# Side-chain swaps in a minibinder for an Aureimonas ABC transporter protein

The target is the ATP-binding protein of an ABC transporter from Aureimonas, or possibly one domain of it.

Target sequence: MRAEKVAGLLNAFVESRDLKNLTSAETDELGGIFDALLAARVETNGDAETLLAWQSDLLQALILAVERGRLSVEPLDVLRYCVELAESVIGYLSKGDPAALERPG

Starting binder: SLEERKRKILNKGIEKLNENFESGDYAIDSVFDILEEVEKRLRKEGVSSREIARIVLIILPIYRVLLAAAQ

Here is the predicted structure of the unmutated complex.
Amino acid sequence: MRAEKVAGLLNAFVESRDLKNLTSAETDELGGIFDALLAARVETNGDAETLLAWQSDLLQALILAVERGRLSVEPLDVLRYCVELAESVIGYLSKGDPAALERPG
Amino acid sequence: SLEERKRKILNKGIEKLNENFESGDYAIDSVFDILEEVEKRLRKEGVSSREIARIVLIILPIYRVLLAAAQ
């Protein structure tokens, strides 16, 4: 699924549910949305921006865990995942079709 | 499959987070307790440390979304 579409599903979920009282089915749906973020594709500039925003959120989460002395995972593994997100964006930008740049619209 | 077991463990972490919110427990330290349990269960299933980090850290953005909505 494209990254921007996954972000749209998350926004719709947040806007339409009572997040203090999620059912088991809603919990599974939310987990599935975040699972889809892990596998999200980059096909547009909007997708790339979405992945960069996600990378920022993960770095902020890492910073918080380090500040609280409660980091349960290796910081290098988090940083490697952030590199993977960046590489997905770079891969899209590097494969940016020169023919697409020549097309109107 | 391993993917189904990983997702099941993640979903359990989300369920625990929601249970804490239902009981009025919004404390970040309770979230870190959930992260530790999720990490332990994933390691027991033979999940790599790299993949464990990916899954465990997703719970913090979920907490941020849920906390913002609760306020």
């Amino acid at each position: 699924m494209r990254a921007e579409k996954v972000a749209g599903l998350l926004n719709a979920f947040v806007e339409s549910r009572d997040l203090k009282n999620l059912t088991s089915a809603e919990t599974d749906e939310l987990g599935g949305i975040f699972d889809a973020l892990l596998a999200a594709r980059v096909e547009t500039n909007g997708d790339a921006e979405t992945l960069l925003a996600w990378q920022s959120d993960l770095l902020q989460a890492l910073i918080l865990a380090v500040e609280r002395g409660r980091l349960s995972v290796e910081p290098l593994d988090v940083l490697r995942y952030c590199v993977e997100l960046a590489e997905s964006v770079i891969g899209y930008l590097s494969k940016g079709d020169p023919a697409a740049l020549e097309r109107p619209g | 499959s391993l993917e189904e077991r990983k997702r099941k463990i993640l979903n359990k972490g989300i369920e625990k987070l929601n249970e804490n919110f239902e009981s009025g427990d919004y404390a970040i330290d309770s979230v870190f307790d959930i992260l530790e349990e999720v990490e332990k269960r994933l390691r027991k299933e033979g999940v790599s440390s790299r993949e464990i980090a990916r899954i465990v850290l997703i719970i913090l953005p979920i907490y941020r979304v849920l906390l913002a909505a609760a306020q």

Nothing here has been tested at the bench: the structures and all effects on binding are computer predictions.

Variant 1. What happens with leucine in place of the binder's Asn18 and glutamine in place of Asp33? Asn18 grazes target Leu19 and Lys20, while Asp33 forms a salt bridge with target Arg70. Result: The variant ranks about level with the starting design, which remains the incumbent. Leu18 rests against Leu19 and Lys20, but Gln33 only brushes Arg70. Better packing may offset the lost charge pair, or neither change may matter much.

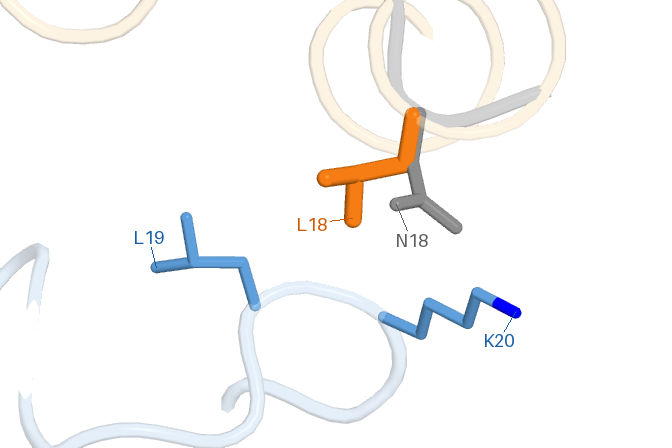
Leucine (orange) in place of Asn18 (gray) beside target Leu19 and Lys20 (blue), with the old binder overlaid on the new pose. Here and below, any dashes link polar atoms that lie close in one sampled model; only those that persist from model to model count as bonds in the text.

Variant 2. How does the binder fare with lysine in place of Tyr26 and tryptophan in place of Ala70? Neither Tyr26, in a loop, nor Ala70, at the end of helix 3, keeps in contact with the target. Result: It ranks lower than the incumbent. No reliable arrangement of the complex emerges, and the old contacts do not explain the drop.

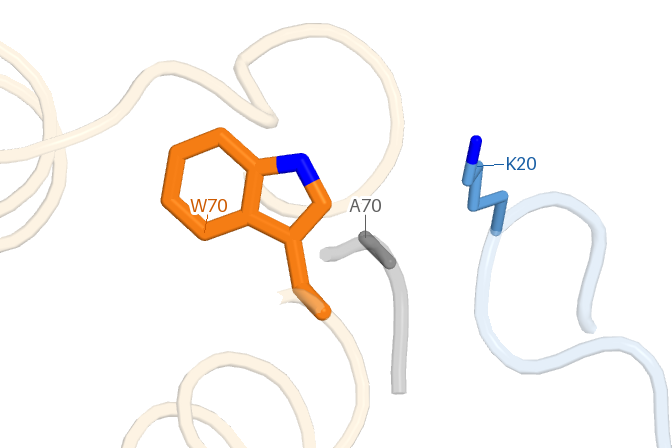
Tryptophan in place of Ala70, shown with target Lys20.

Variant 3. What does tryptophan do in place of Asp29? This aspartate on the binder's helix 2 pairs with target Arg68. Result: The design ranks lower. Its position on the target is uncertain, but a small acid probably suits this positively charged patch better than a bulky, neutral ring.

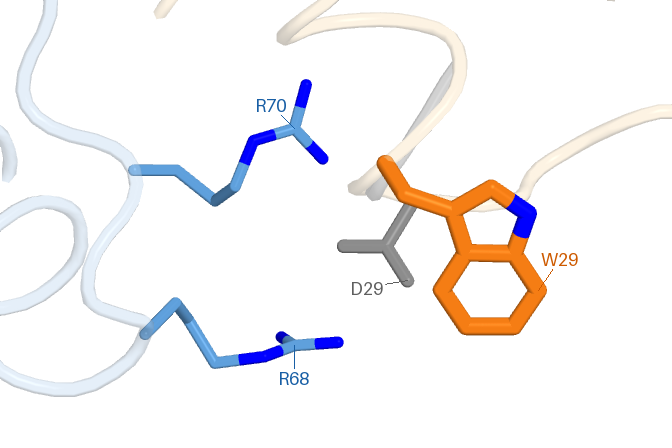
Tryptophan in place of Asp29, overlaid on the earlier pose near target Arg68 and Arg70.

Variant 4. What about valine in place of Ile28 and proline in place of Asp33? Both sit in helix 2, where Ile28 leans on target Leu64 and Asp33 pairs with target Arg70. Result: This pair ranks far lower, with no dependable model of the complex. Proline lacks the backbone hydrogen that a helix uses for bonding and may distort helix 2, while valine offers less reach. Either could contribute.

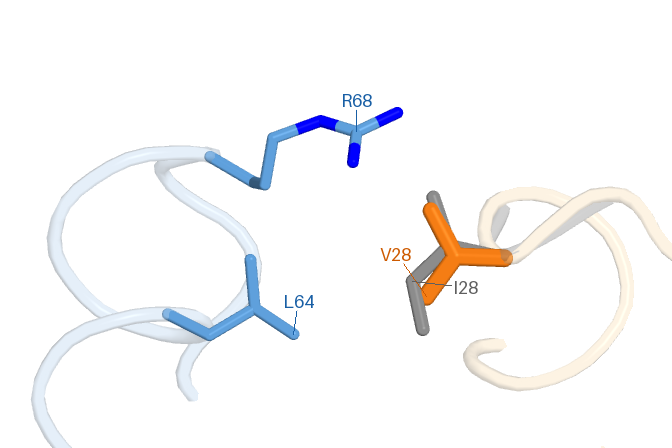
Valine in place of Ile28, overlaid on the earlier pose near target Leu64 and Arg68.

Variant 5. How does tyrosine in place of Phe32 compare? The phenylalanine extends from helix 2 to lie against target Ala65 and Arg70. Result: The variant ranks far lower and cannot be placed on the target with confidence. Tyrosine adds only a hydroxyl, which suggests that this spot lacks either the room or a hydrogen-bond partner for it.

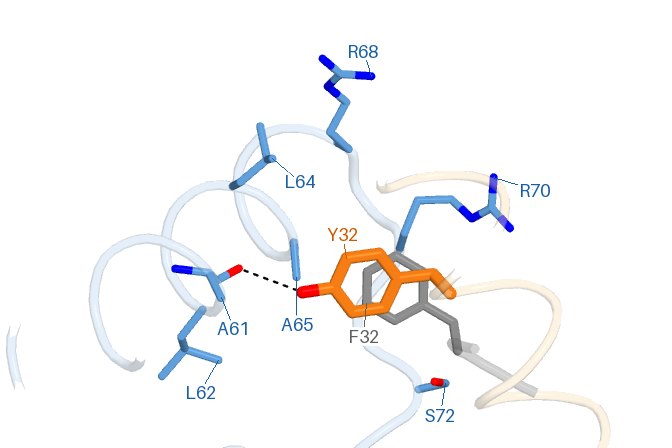
Tyrosine in place of Phe32, among target residues including Ala61, Leu64, Ala65 and Arg70.

Variant 6. What follows from tyrosine in place of Ile14? This helix 1 residue makes only glancing contact with target Leu30. Result: Against the incumbent, it ranks far lower. The bound arrangement is unresolved, and so light a contact explains little. A large ring with a polar tip may fit poorly between the binder's helices and the target.

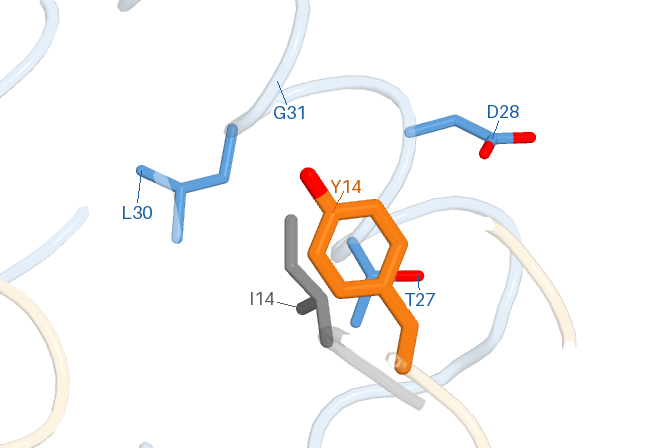
Tyrosine in place of Ile14, with target Thr27, Asp28, Leu30 and Gly31.

Variant 7. What is the effect of tyrosine in place of the binder's Leu10 and glutamine in place of Arg64? Leu10, on helix 1, has no regular partner on the target, whereas Arg64, on helix 3, lies against target Asp57 in a salt bridge. Result: The combination ranks lower and yields no trustworthy pose. Glutamine cannot keep the charge pair, though the bulkier tyrosine could also be responsible.

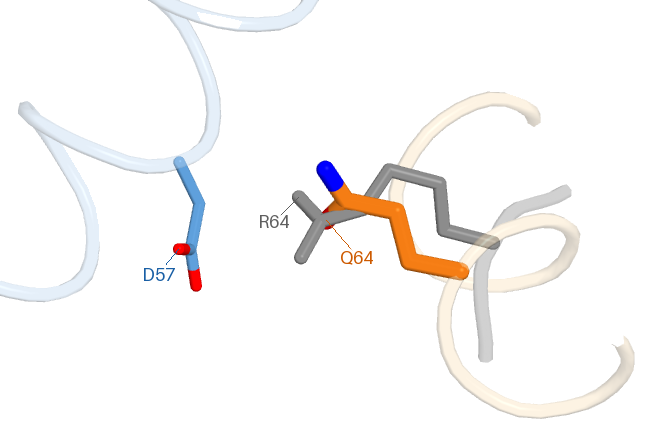
Glutamine in place of Arg64, shown with target Asp57.

Variant 8. Where does a design land with leucine in place of Ile62 and tryptophan in place of Ala70? On helix 3, Ile62 touches target Leu30 and Phe34, and Ala70 has no lasting contact. Result: Its rank is essentially unchanged, so the incumbent stays. Leu62 keeps the same partners, Trp70 meets target Lys20, and binder Arg7 gains a salt bridge to target Asp35. Both swaps seem tolerated, which casts suspicion on Lys26 in variant 2 without proving it the cause.

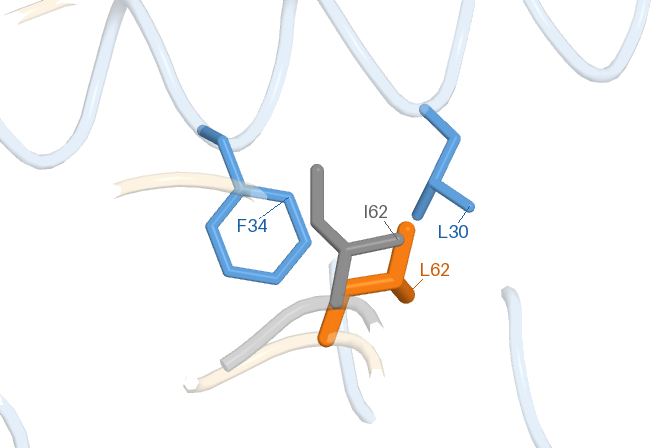
Leucine in place of Ile62, beside target Leu30 and Phe34.

Variant 9. What comes of isoleucine in place of Ala53? The alanine sits on helix 3 against target Val73 and Asp77. Result: The swap ranks lower. New contacts cannot be read with any certainty, but a branched side chain may crowd a space that suits a methyl group.

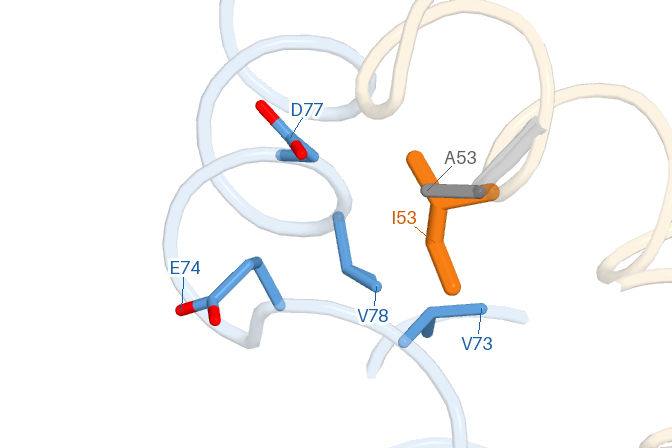
Isoleucine in place of Ala53, overlaid on the earlier pose near target Val73, Glu74, Asp77 and Val78.

Variant 10. How do arginine in place of Glu36 and histidine in place of Arg50 play out? Glu36, on helix 2, pairs with target Arg70 and touches Ser72, while Arg50, on helix 3, pairs with target Glu84. Result: Together they rank far lower, leaving the pose in doubt. Arg36 would put like charges face to face, and the shorter, mostly neutral histidine is unlikely to hold Glu84. Their shares of the loss cannot be separated.

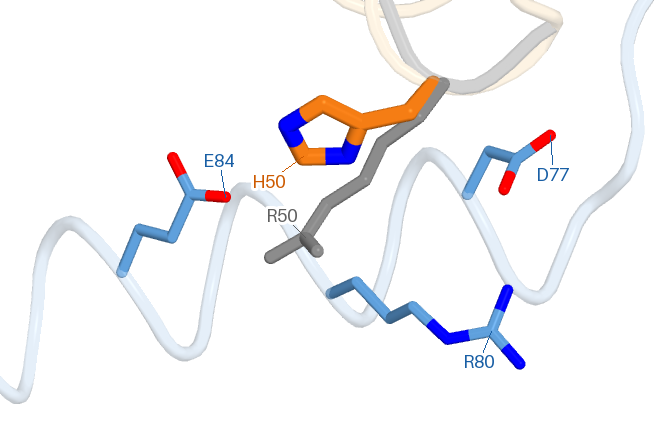
Histidine in place of Arg50, overlaid on the earlier pose near target Asp77, Arg80 and Glu84.

Variant 11. What happens with lysine in place of Glu15 and alanine in place of Glu39? Glu15, on helix 1, has no consistent target contact, and Glu39, on helix 2, skims target Ser72 and Val73. Result: The variant ranks far higher and becomes the incumbent, carrying both swaps forward. Lys15 lies against target Lys20, and Ala39 against Ser72. Elsewhere, binder Arg43 gains a hydrogen bond to the Ser72 backbone, and binder Leu57 reaches target Phe34. Alanine may let helix 2 settle closer, and shedding acids may suit a target with a net negative charge, but neither swap is tested alone.

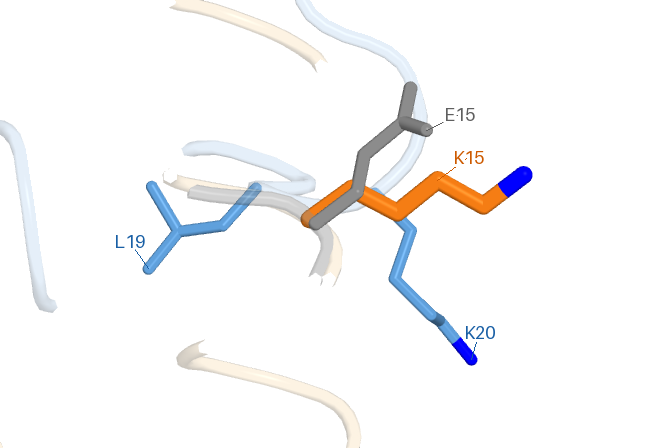
Lysine in place of Glu15 near target Leu19 and Lys20, with the old binder overlaid on the new pose.

Variant 12. What about leucine in place of Asn18, now with tryptophan in place of Arg54? In the incumbent, Asn18 rests on target Leu19 and Lys20, and Arg54, on helix 3, forms a salt bridge with target Asp35. Result: This design ranks far lower. Leu18 keeps the same neighbors, and Trp54 meets target Phe34, Leu38 and Tyr81 but gives up the salt bridge. Binder Asn11, Ile14 and Asp29 lose their links to target Thr27, Leu22 and Arg70, respectively. Since Leu18 is tolerated in variant 1, the likelier cause is tryptophan shifting the binder, though that is not isolated.

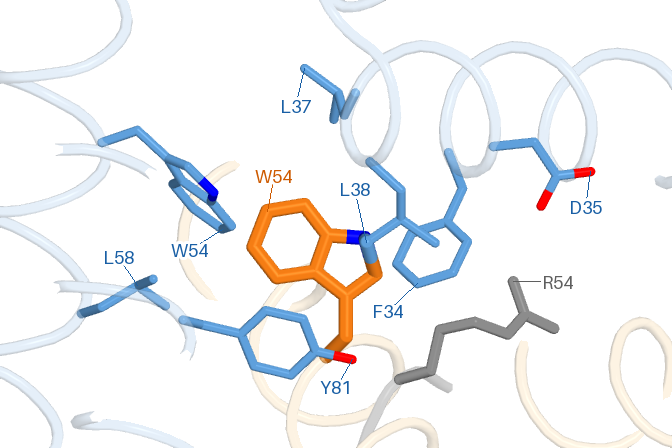
Tryptophan in place of Arg54, among target residues including Phe34, Asp35, Leu38 and Tyr81.

Variant 13. How does histidine in place of Arg7 fare? From helix 1, the arginine runs along target Ser24, Thr27 and Asp28, making a salt bridge with the last. Result: Histidine ranks far lower. It still touches Thr27 and hydrogen-bonds to Asp28, but the Ser24 contact and the charge pair are gone. Both length and positive charge appear to matter here.

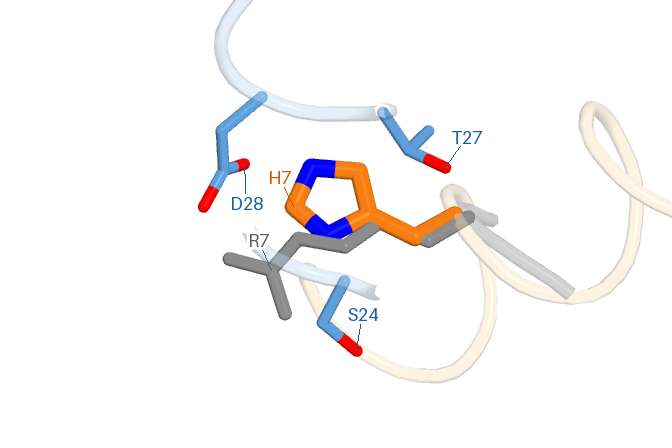
Histidine in place of Arg7, beside target Ser24, Thr27 and Asp28.

Variant 14. What does glutamine do in place of Leu66? Late in helix 3, this leucine covers target Val14 and Leu19. Result: The variant ranks lower than the incumbent. Gln66 loses Val14 and hardly reaches Leu19, probably because a polar amide is a poor match for these greasy side chains.

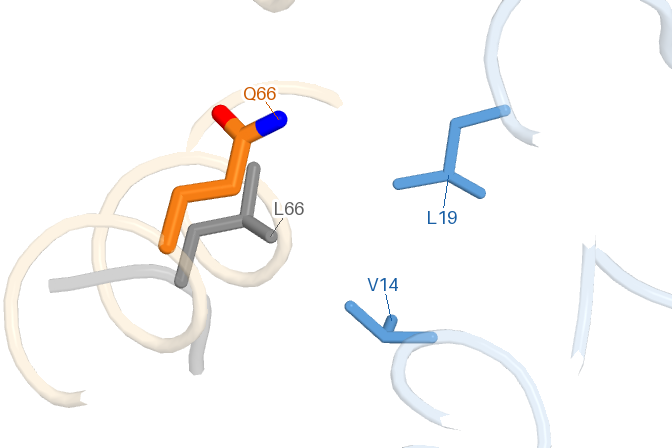
Glutamine in place of Leu66, with target Val14 and Leu19.

Variant 15. Where does tryptophan in place of Leu57 leave the design? Midway along helix 3, the leucine nestles among target Phe34, Leu58, Val78 and Tyr81. Result: It ranks far lower. Trp57 retains Leu58 and Val78 but loses the aromatic partners, and binder Arg7 slips off target Ser24. The rigid double ring seems to be the wrong shape for this pocket.

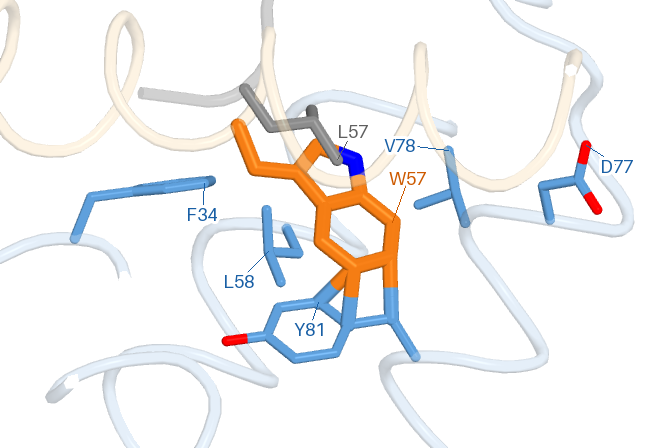
Tryptophan in place of Leu57, among target Phe34, Leu58, Asp77, Val78 and Tyr81.

Variant 16. What follows from leucine in place of Pro61? The proline lies within helix 3, touching target Leu10, Phe34 and Trp54. Result: Ranking far higher, this variant takes over as the incumbent. Leu61 has the same partners, but contacts shift elsewhere. Binder Leu10 meets target Thr27, Ser49 meets target Glu74, and Arg50 gains a backbone hydrogen bond to target Asp77. Meanwhile Ala53 leaves target Val73 and Asp77, and Leu57 leaves target Val78. Leucine plausibly makes a more regular helix and fills the hydrophobic hollow more fully.

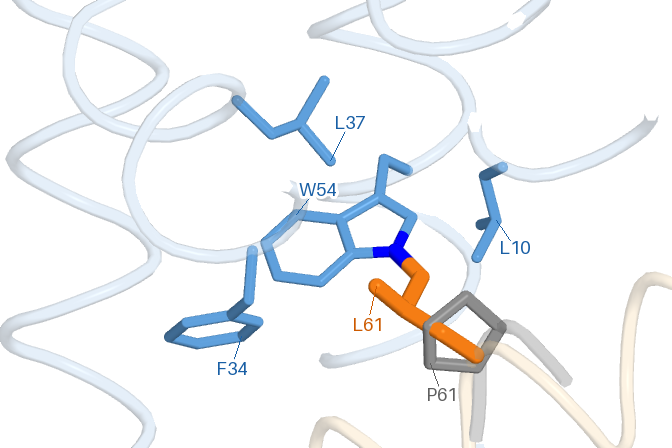
Leucine in place of Pro61, with target Leu10, Phe34, Leu37 and Trp54.

Variant 17. What is the effect of glutamate in place of Leu57 and valine in place of Leu61? Leu57 now contacts target Phe34, Leu58 and Tyr81, and Leu61 contacts target Leu10, Phe34 and Trp54. Result: The pair ranks far lower, and the binder finds no convincing placement. Burying a charge among hydrophobic residues is probably costly, and valine is shorter and less suited to a helix than leucine. Either or both may account for the fall.

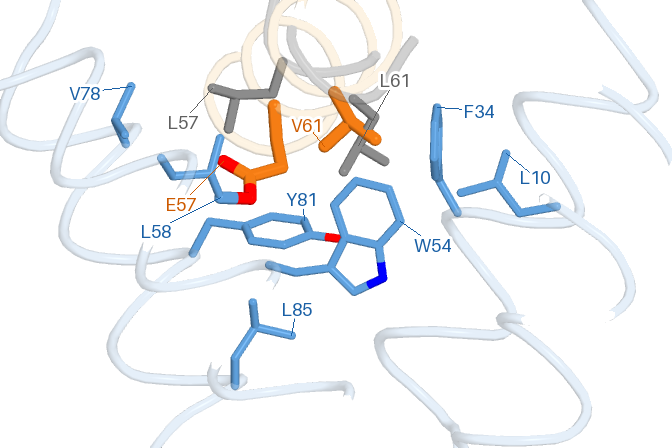
Glutamate in place of Leu57 and valine in place of Leu61, with target residues including Phe34, Trp54, Leu58 and Tyr81.

Variant 18. How do phenylalanine in place of Ile14 and valine in place of Ile58 compare? Ile14 now sits against target Leu19 and Leu22, and Ile58, on helix 3, against target Leu30 and Phe34. Result: The variant ranks lower. Phe14 keeps Leu22 but trades Leu19 for Leu30, while Val58 touches only target Gly31. Binder Asn11 loses its hydrogen bond to the Leu22 backbone, and binder Glu22 and Ser49 no longer press against target Lys20 and Glu74, respectively. Redistributing bulk may unsettle the fit, though neither swap can be singled out.

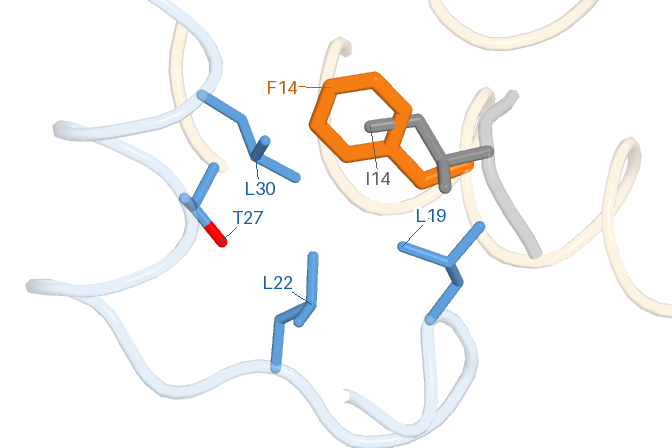
Phenylalanine in place of Ile14, with target Leu19, Leu22, Thr27 and Leu30.

The best design overall is variant 16, which ranks far higher than the start. It carries lysine in place of Glu15, alanine in place of Glu39 and leucine in place of Pro61.

Final binder: SLEERKRKILNKGIKKLNENFESGDYAIDSVFDILEEVAKRLRKEGVSSREIARIVLIILLIYRVLLAAAQ

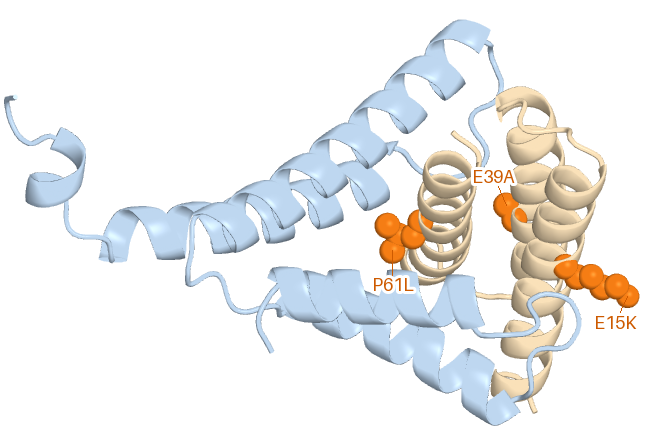
The final complex, with the target pale blue, the binder pale orange and the side chains that differ from the start as orange spheres.

So what does this target want? The predictions favor a hydrophobic face on helix 3, built from medium-sized aliphatic side chains. Binder Leu57, Ile58 and Leu61 gather around target Phe34, while Ile62, Val65 and Leu66 extend the face toward target Val14 and Leu19. Leucine is strongly preferred to proline at 61 and appears acceptable at 62. On helix 2, Ile28 and Phe32 cover the patch around target Leu64.

Around this core, the predictions favor complementary charges. Binder arginines at 7, 50, 54 and 64 meet target Asp28, Glu84, Asp35 and Asp57, respectively, and binder acids at 29, 33 and 36 face target Arg68 and Arg70. Single swaps support Arg7 and Asp29 most directly, whereas Asp33 seems able to give way to glutamine. Lys15 and Ala39 are favored as a pair.

The changes to avoid, judging by predicted binding, are extra bulk at binder positions 14, 32, 53 and 57, polar groups on the hydrophobic face, proline within an interface helix, and most swaps that break a salt bridge.